Substitutions in a minibinder against a stress responsive A/B barrel domain protein

The target was a stress responsive A/B barrel domain protein from Pseudomonadota, with this sequence: MIEHCVFIRFQDDVVPEKCLQLVQAFEDLQGQMDGLVSISAGHNTPFEAKSHGFEYGFIARFTSNKALLAYQADPRHQVLGAALVAHAQGGLDGIFVFDLAHS

The starting binder, 89 residues long, was: MSGKKQALEKVEELREIAKGMSPAMKSTVYSEAYNLEMVLAEEDEEDAKEMAESQVKKFSNTAAILKGPQKEMFEGLLEAAKLANKHLN

Computed backbone of the complex, before any changes:
């Protein structure tokens, strides 16, 4: 089981409504790909102020590494990913990815 | 040298370059290098071929939307993916 955690530090001029829309668009991939168990998007609840500007994102759960790789290469994901890069601060510097493997 | 060995050597070269980049770029390159190693280690021949083709398309599309050093890094990843794809296909 893999939790694919993607958090974005958006450019300063991207308003909160747009930030949320960009990450929530990934929820439309739910139920569309083999091995994609769930996908949930949202925003940081800043209790500790340690997000380093990564205030929006999603967590996608996969059954295997192969399923995650296929998801990343899917044209529908690539369109959504390009939109994130275009609005992220510093391009890929504004995209944090953490892939948590667990039992 | 074989295409698999050439792809793996290119991946290692890119990992070394990424050590001098931002933490986000280092993490991204390490993840994408791992993905290519997974493609090259795939035992199902048809899956490996499809995965390699998909990586070439993914890196090509990603490089096209980037600028500067990030673009150059993904052009390097694309080269590695093409070597893997040539080996598998």
């Amino acid at each position: 089981m893999i939790e694919h955690c993607v958090f974005i530090r958006f450019q300063d001029d991207v308003v909160p409504e747009k930030c949320l829309q960009l990450v929530q668009a990934f929820e439309d991939l739910q139920g569309q790909m083999d091995g994609l168990v769930s996908i949930s998007a949202g925003h940081n609840t800043p209790f500790e102020a340690k997000s380093h500007g990564f205030e929006y994102g999603f967590i996608a759960r996969f059954t295997s590494n192969k399923a995650l790789l296929a998801y990343q290469a899917d044209p529908r994901h690539q369109v959504l990913g390009a939109a994130l890069v275009a609005h992220a601060q510093g391009g890929l510097d504004g995209i944090f990815v953490f892939d948590l493997a667990h039992s | 040298m074989s295409g698999k060995k050439q792809a793996l050597e290119k991946v290692e070269e890119l990992r070394e370059i990424a050590k001098g980049m931002s933490p986000a770029m280092k993490s991204t390159v390490y993840s994408e290098a791992y993905n290519l190693e997974m493609v090259l280690a795939e035992e199902d021949e048809e899956d490996a071929k499809e995965m390699a083709e998909s990586q070439v398309k993914k890196f090509s599309n990603t490089a096209a939307i980037l600028k500067g050093p990030q673009k150059e890094m993904f052009e390097g990843l694309l080269e590695a993916a093409k070597l893997a794809n040539k080996h598998l296909n």

The site included a helical stretch of the target, from N65 to V85, and the region around L92 and D93. In the starting binder, N35 and M38 on helix 2 lay against target L69, while helix 3 ran past target K66, Q72, A73, Q78, A82 and V85. Binder M25, L66, Q70 and F74 gathered around target L92. All structures and binding effects here were computed rather than measured, and they may be mistaken.

The first trial, Y34W on helix 2, scored level with the starting binder, which remained the working design. Tyrosine had only grazed target N65, and the larger tryptophan did the same. Binder K58 gained a backbone hydrogen bond to target Q78, with no evident benefit.

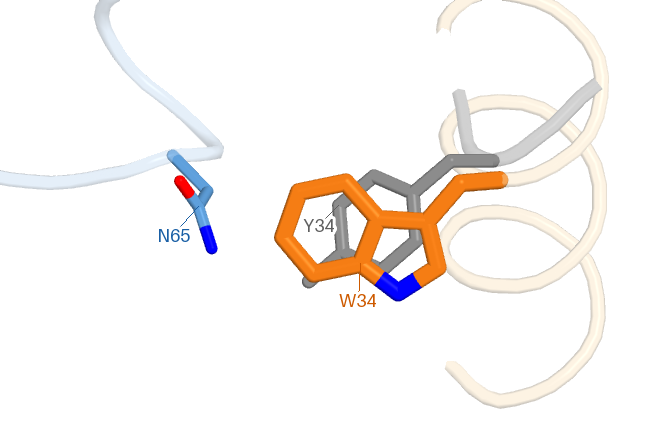
Y34W beside target N65, with the old side chain in gray, the new one in orange and the target in blue. Here and below, any dashes link polar atoms that lie close in one sampled model; some don't hold up in repeat predictions, and the text doesn't count them.

The second trial combined N35Y and M38Q, and scored below the working design. Binder N35 had touched target L69 and hydrogen bonded to Q72, while M38 had rested on target N65 and L69. The variant could not be placed reliably, so its contacts were unknown, and this trial alone could not assign the loss to either substitution.

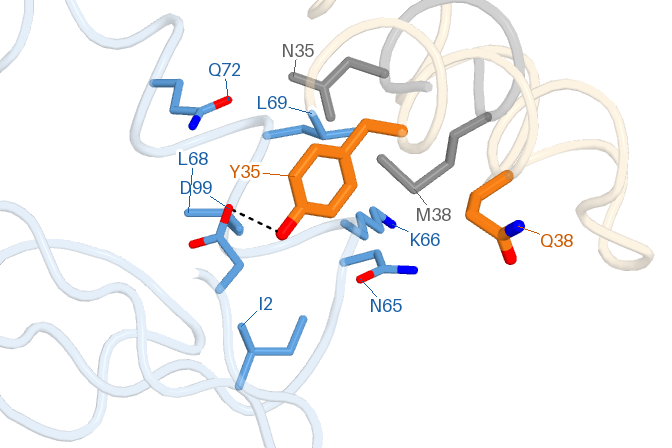
N35Y and M38Q with target I2, N65, K66, L68, L69, Q72 and D99.

With M38Q alone, the modelled interaction also got weaker. Again there was no dependable pose. Glutamine is about as long as methionine but ends in a polar amide, which probably made it a poorer neighbour for target L69. This substitution could therefore have accounted for the previous loss.

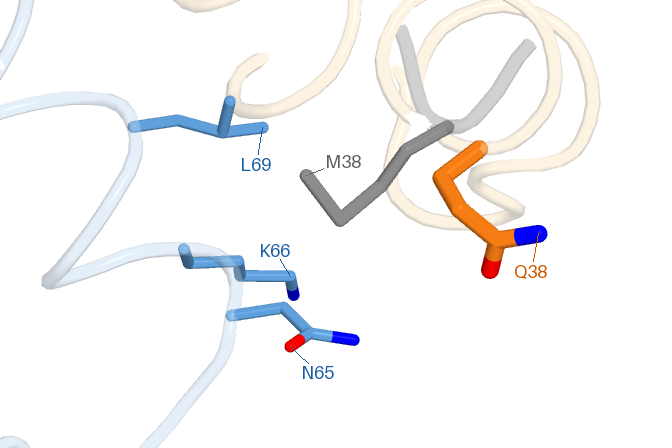
M38Q with target N65, K66 and L69.

Y34E left the predicted binding essentially unchanged and was not kept. Glutamate gave up the faint touch on target N65 and found no lasting partner. Since both a large aromatic and an acid were tolerated, position 34 seemed to contribute little.

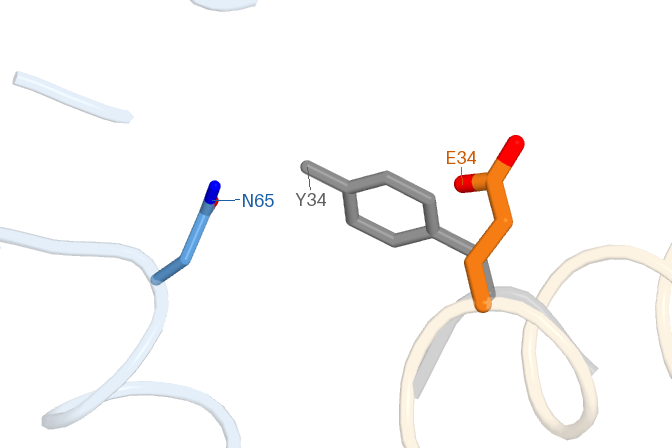
Y34E next to target N65.

Q70L, on helix 4, scored far below the working design. The glutamine had hydrogen bonded to the backbone of target G90 and L92 and to D93, while also lying against L92. A leucine side chain can make none of those hydrogen bonds, which may be why the model found no convincing pose.

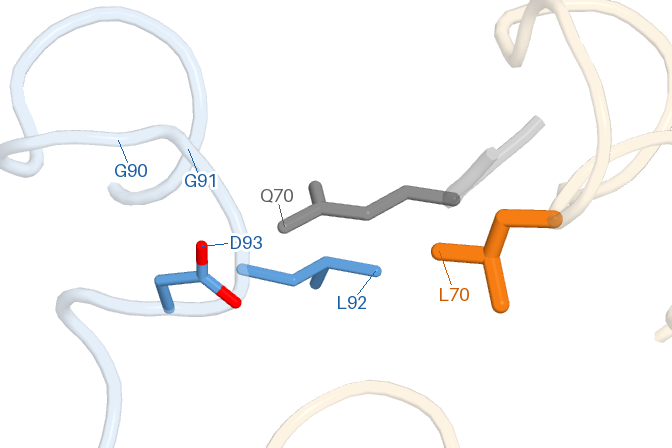
Q70L with target G90, G91, L92 and D93.

Q70M made the binder much less likely to bind, by the model. Its placement was uncertain too. Methionine comes closer than leucine to the reach and flexibility of glutamine, so the two results suggested that filling the space was not enough without the amide.

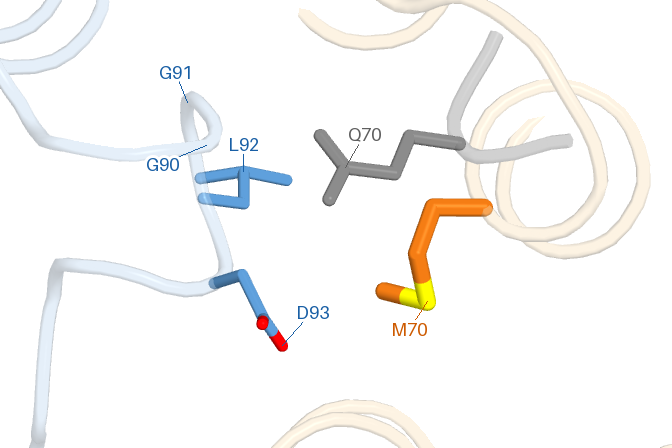
Q70M with target G90, G91, L92 and D93.

With F74E, also on helix 4, the modelled interface deteriorated sharply. The phenylalanine had been part of the hydrophobic group around target L92. No trustworthy pose emerged for the variant, but a charge in that setting would be costly to bury and might also disturb the binder's own packing.

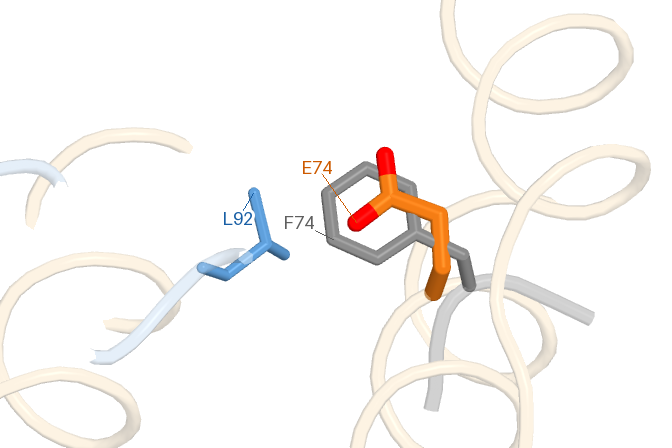
F74E beside target L92.

N35D scored below the working design. Aspartate kept the shape of the asparagine that had met target L69 and Q72, but exchanged a hydrogen bond donor for a negative charge. That may have been unfavourable next to the leucine, although the pose was too uncertain to tell.

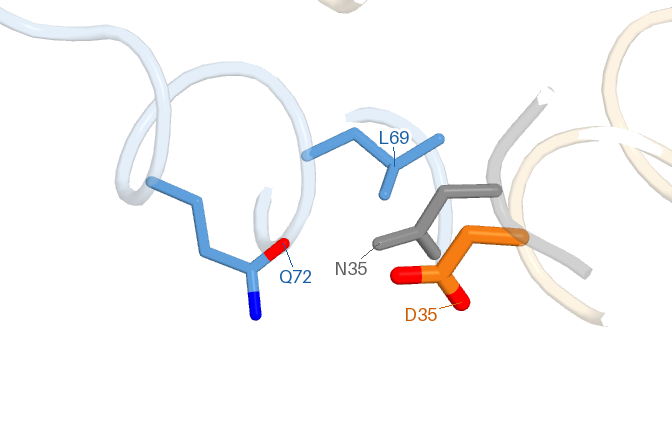
N35D with target L69 and Q72.

The ninth trial paired N35Y with K58Y on helix 3, and the modelled interaction got much stronger. This became the working design. Binder Y35 lay against target N65, L68, L69 and D99 and hydrogen bonded to D99, reaching a strand that asparagine had not. Y58 kept the lysine's contact with target Q72 but not with A73. Elsewhere, binder E32 gained a hydrogen bond to target Q72, S22 settled against target D93 and A24 against target F96. Binder M38 left target L69, and E42 lost its salt bridge to target K66. The broad ring and hydroxyl of Y35 offered a plausible explanation, but neither substitution was tried alone, and N35Y had scored lower when paired with M38Q, so the credit belonged to the pair.

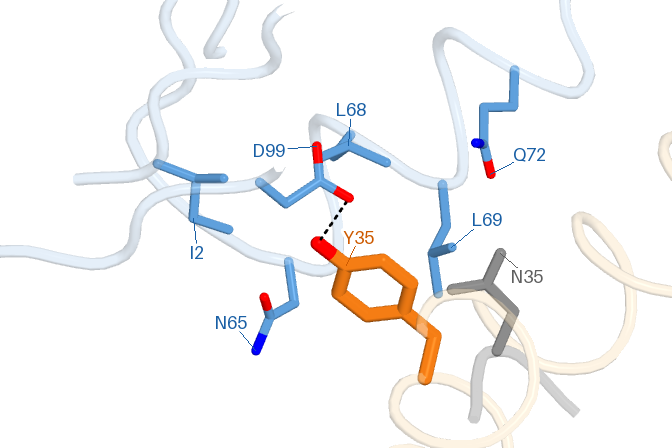
N35Y with target I2, N65, L68, L69, Q72 and D99.

Y35N with Y58E scored far below the new working design. The substitutions removed the ring that had reached target D99 and replaced the one on target Q72 with an acid. No reliable pose remained. The result fitted a role for the tyrosines, again without separating them.

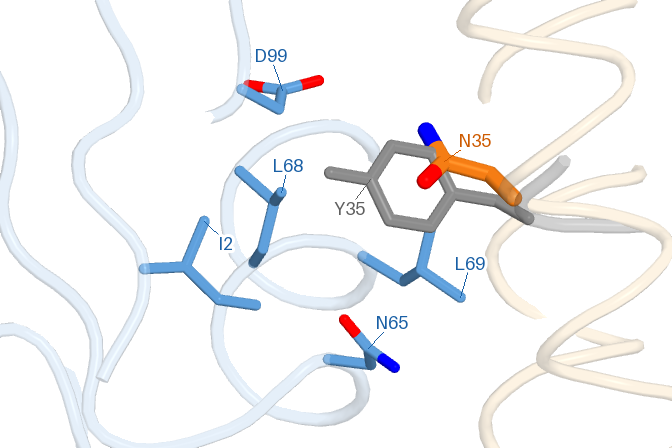
Y35N with target I2, N65, L68, L69 and D99.

With M25S on helix 2, the modelled interface deteriorated. Serine made a hydrogen bond to target D93 but gave up the methionine's contact with L92. Binder S22 and A24 lost their packing against target D93 and F96 respectively, and a hydrogen bond from binder S27 to the backbone of target V97 disappeared. The new polar contact apparently could not pay for the lost hydrophobic cover.

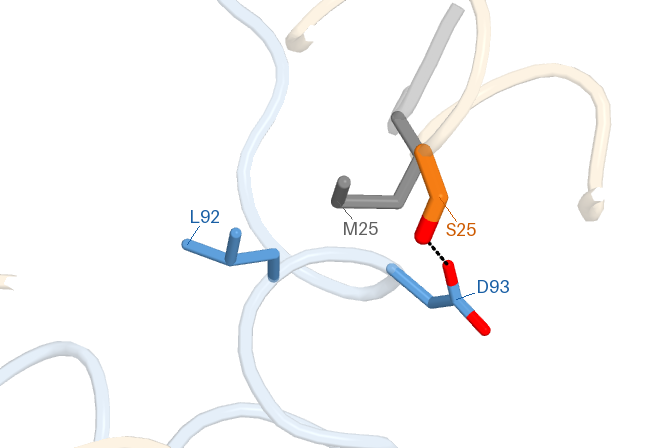
M25S with target L92 and D93.

A24K and F74L together made the modelled interaction much weaker. Binder K24 still touched target D93 but no longer F96, and L74 did not hold the contact with target L92. Binder S22 also came away from target D93, and M25 from target L92. A long, charged side chain at 24, a smaller one at 74, or both could have loosened this end of the interface.

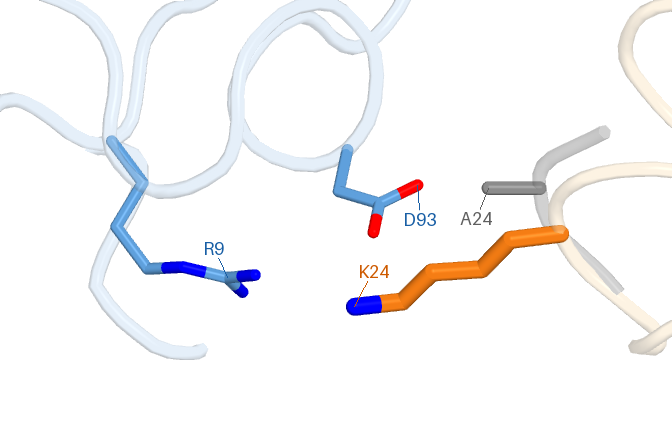
A24K with target R9 and D93, with the old binder superimposed on the new pose.

Q70M was then tried in the design carrying both tyrosines, and scored far below it. This time the pose could be read: methionine only brushed target L92, and the hydrogen bonds to G90, L92 and D93 were gone. Binder S22, A24 and M25 lost packing too, although Y58 gained a contact with target A73. The tyrosines evidently had not made the glutamine dispensable.

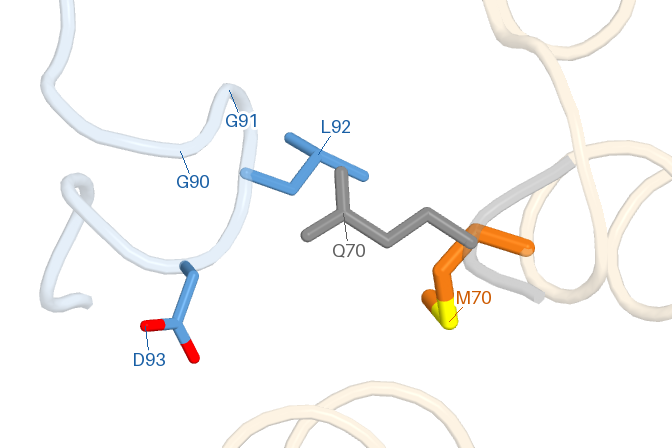
Q70M among target G90, G91, L92 and D93.

A24G left the binder far less likely to bind, by the model. Alanine had touched target D93 and F96, whereas glycine made no persistent contact. Binder S22 lost its packing on target D93, and S27 and S31 lost hydrogen bonds to the target's V97 backbone and D99. The methyl group probably helped seat helix 2, and glycine may also have made that helix less stable.

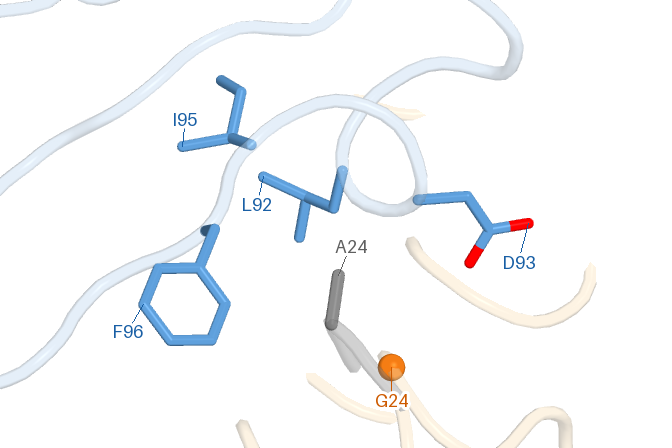
A24G with target L92, D93, I95 and F96.

With M25F the modelled interface improved, and the substitution was carried forward. Phenylalanine lay against target L92 as methionine had, while the hydrogen bonds from binder S27 and S31 to target V97 and D99 were lost. The contacts alone therefore did not explain the gain. A larger, more rigid hydrophobic group may have covered the leucine better, which would also fit the loss with serine.

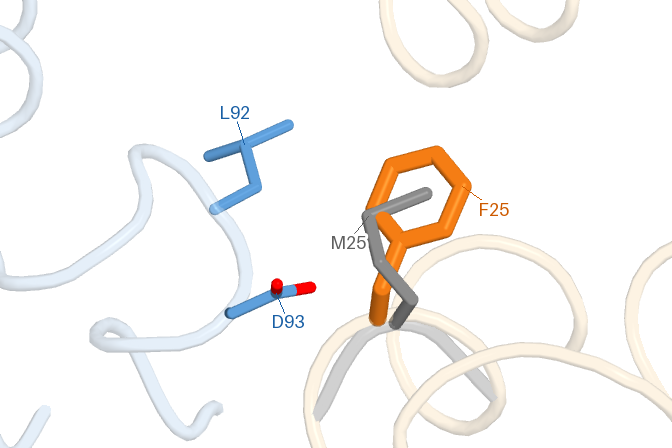
M25F with target L92 and D93.

S54D, on helix 3, scored above the working design and was added to it. Serine had touched target L69, and aspartate reached both L69 and A73. Binder Y35 also made contact with target N65 again. No salt bridge appeared for D54, so the gain may have come from a slightly closer fit, with the role of the charge unclear.

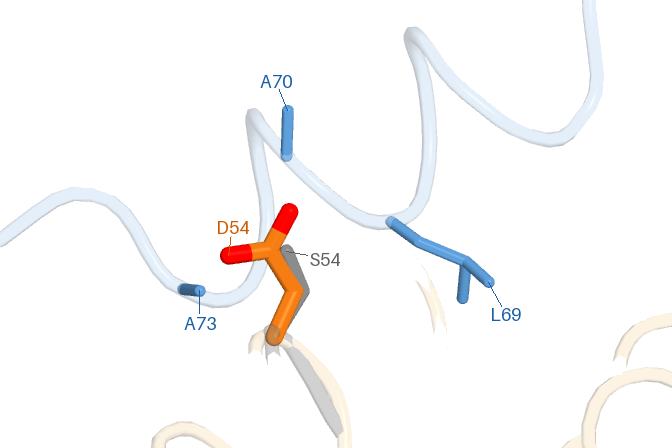
S54D with target L69, A70 and A73.

A24I scored about the same as the working design, so alanine stayed. Where alanine had by now touched only target F96, isoleucine reached F54, D93 and F96. Binder M38 and E50 gained packing on target N65 and K66, but S22 and Y35 lost theirs on target D93 and N65, and E32 lost its hydrogen bond to target Q72. The gains and losses may have cancelled.

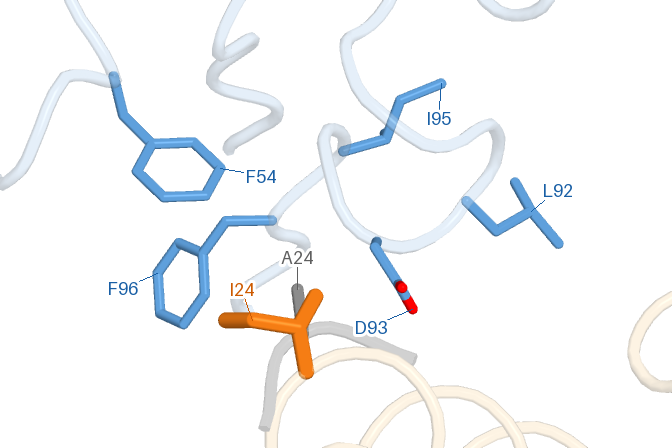
A24I with target F54, L92, D93, I95 and F96.

Y34W with K57I made no appreciable difference to predicted binding, and neither was kept. Tryptophan grazed target N65, where tyrosine had no stable contact. On helix 3, isoleucine rested on target A73 just as lysine had, suggesting that this contact did not need a positive charge.

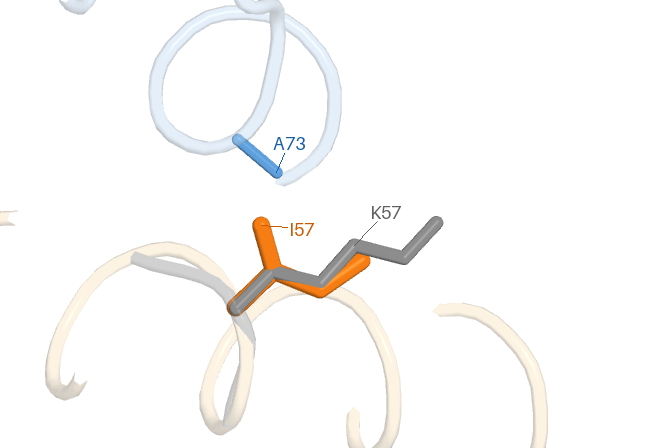
K57I beside target A73.

The best design overall carried M25F, N35Y, S54D and K58Y. It scored far above the start, and its interface was predicted with confidence. Its sequence was: MSGKKQALEKVEELREIAKGMSPAFKSTVYSEAYYLEMVLAEEDEEDAKEMAEDQVKYFSNTAAILKGPQKEMFEGLLEAAKLANKHLN

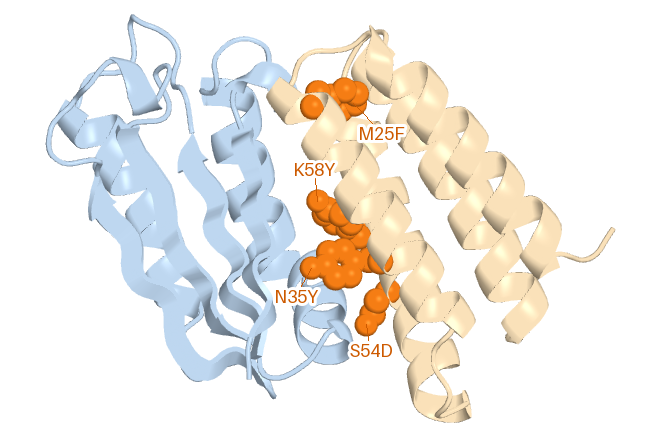
The final complex, with the target in pale blue, the binder in pale orange and the side chains that differ from the start as orange spheres.

The predictions favored a binder that surrounded target L92 with hydrophobic side chains while hydrogen bonding to the backbone beside it. That meant glutamine at binder position 70 and phenylalanine at 25 and 74, with alanine or isoleucine at 24 against target F96. Along the target's helical stretch, they favored tyrosines at 35 and 58 as a pair, the first spanning target L69 and D99 and the second resting on Q72, together with aspartate at 54. Positions 34 and 57 tolerated the substitutions tried.

By the model, the things to avoid were leucine or methionine at 70, glutamate at 74, glycine at 24, serine at 25 and, at least in the starting binder, aspartate at 35 or glutamine at 38. The combinations A24K with F74L and Y35N with Y58E were also strongly disfavored.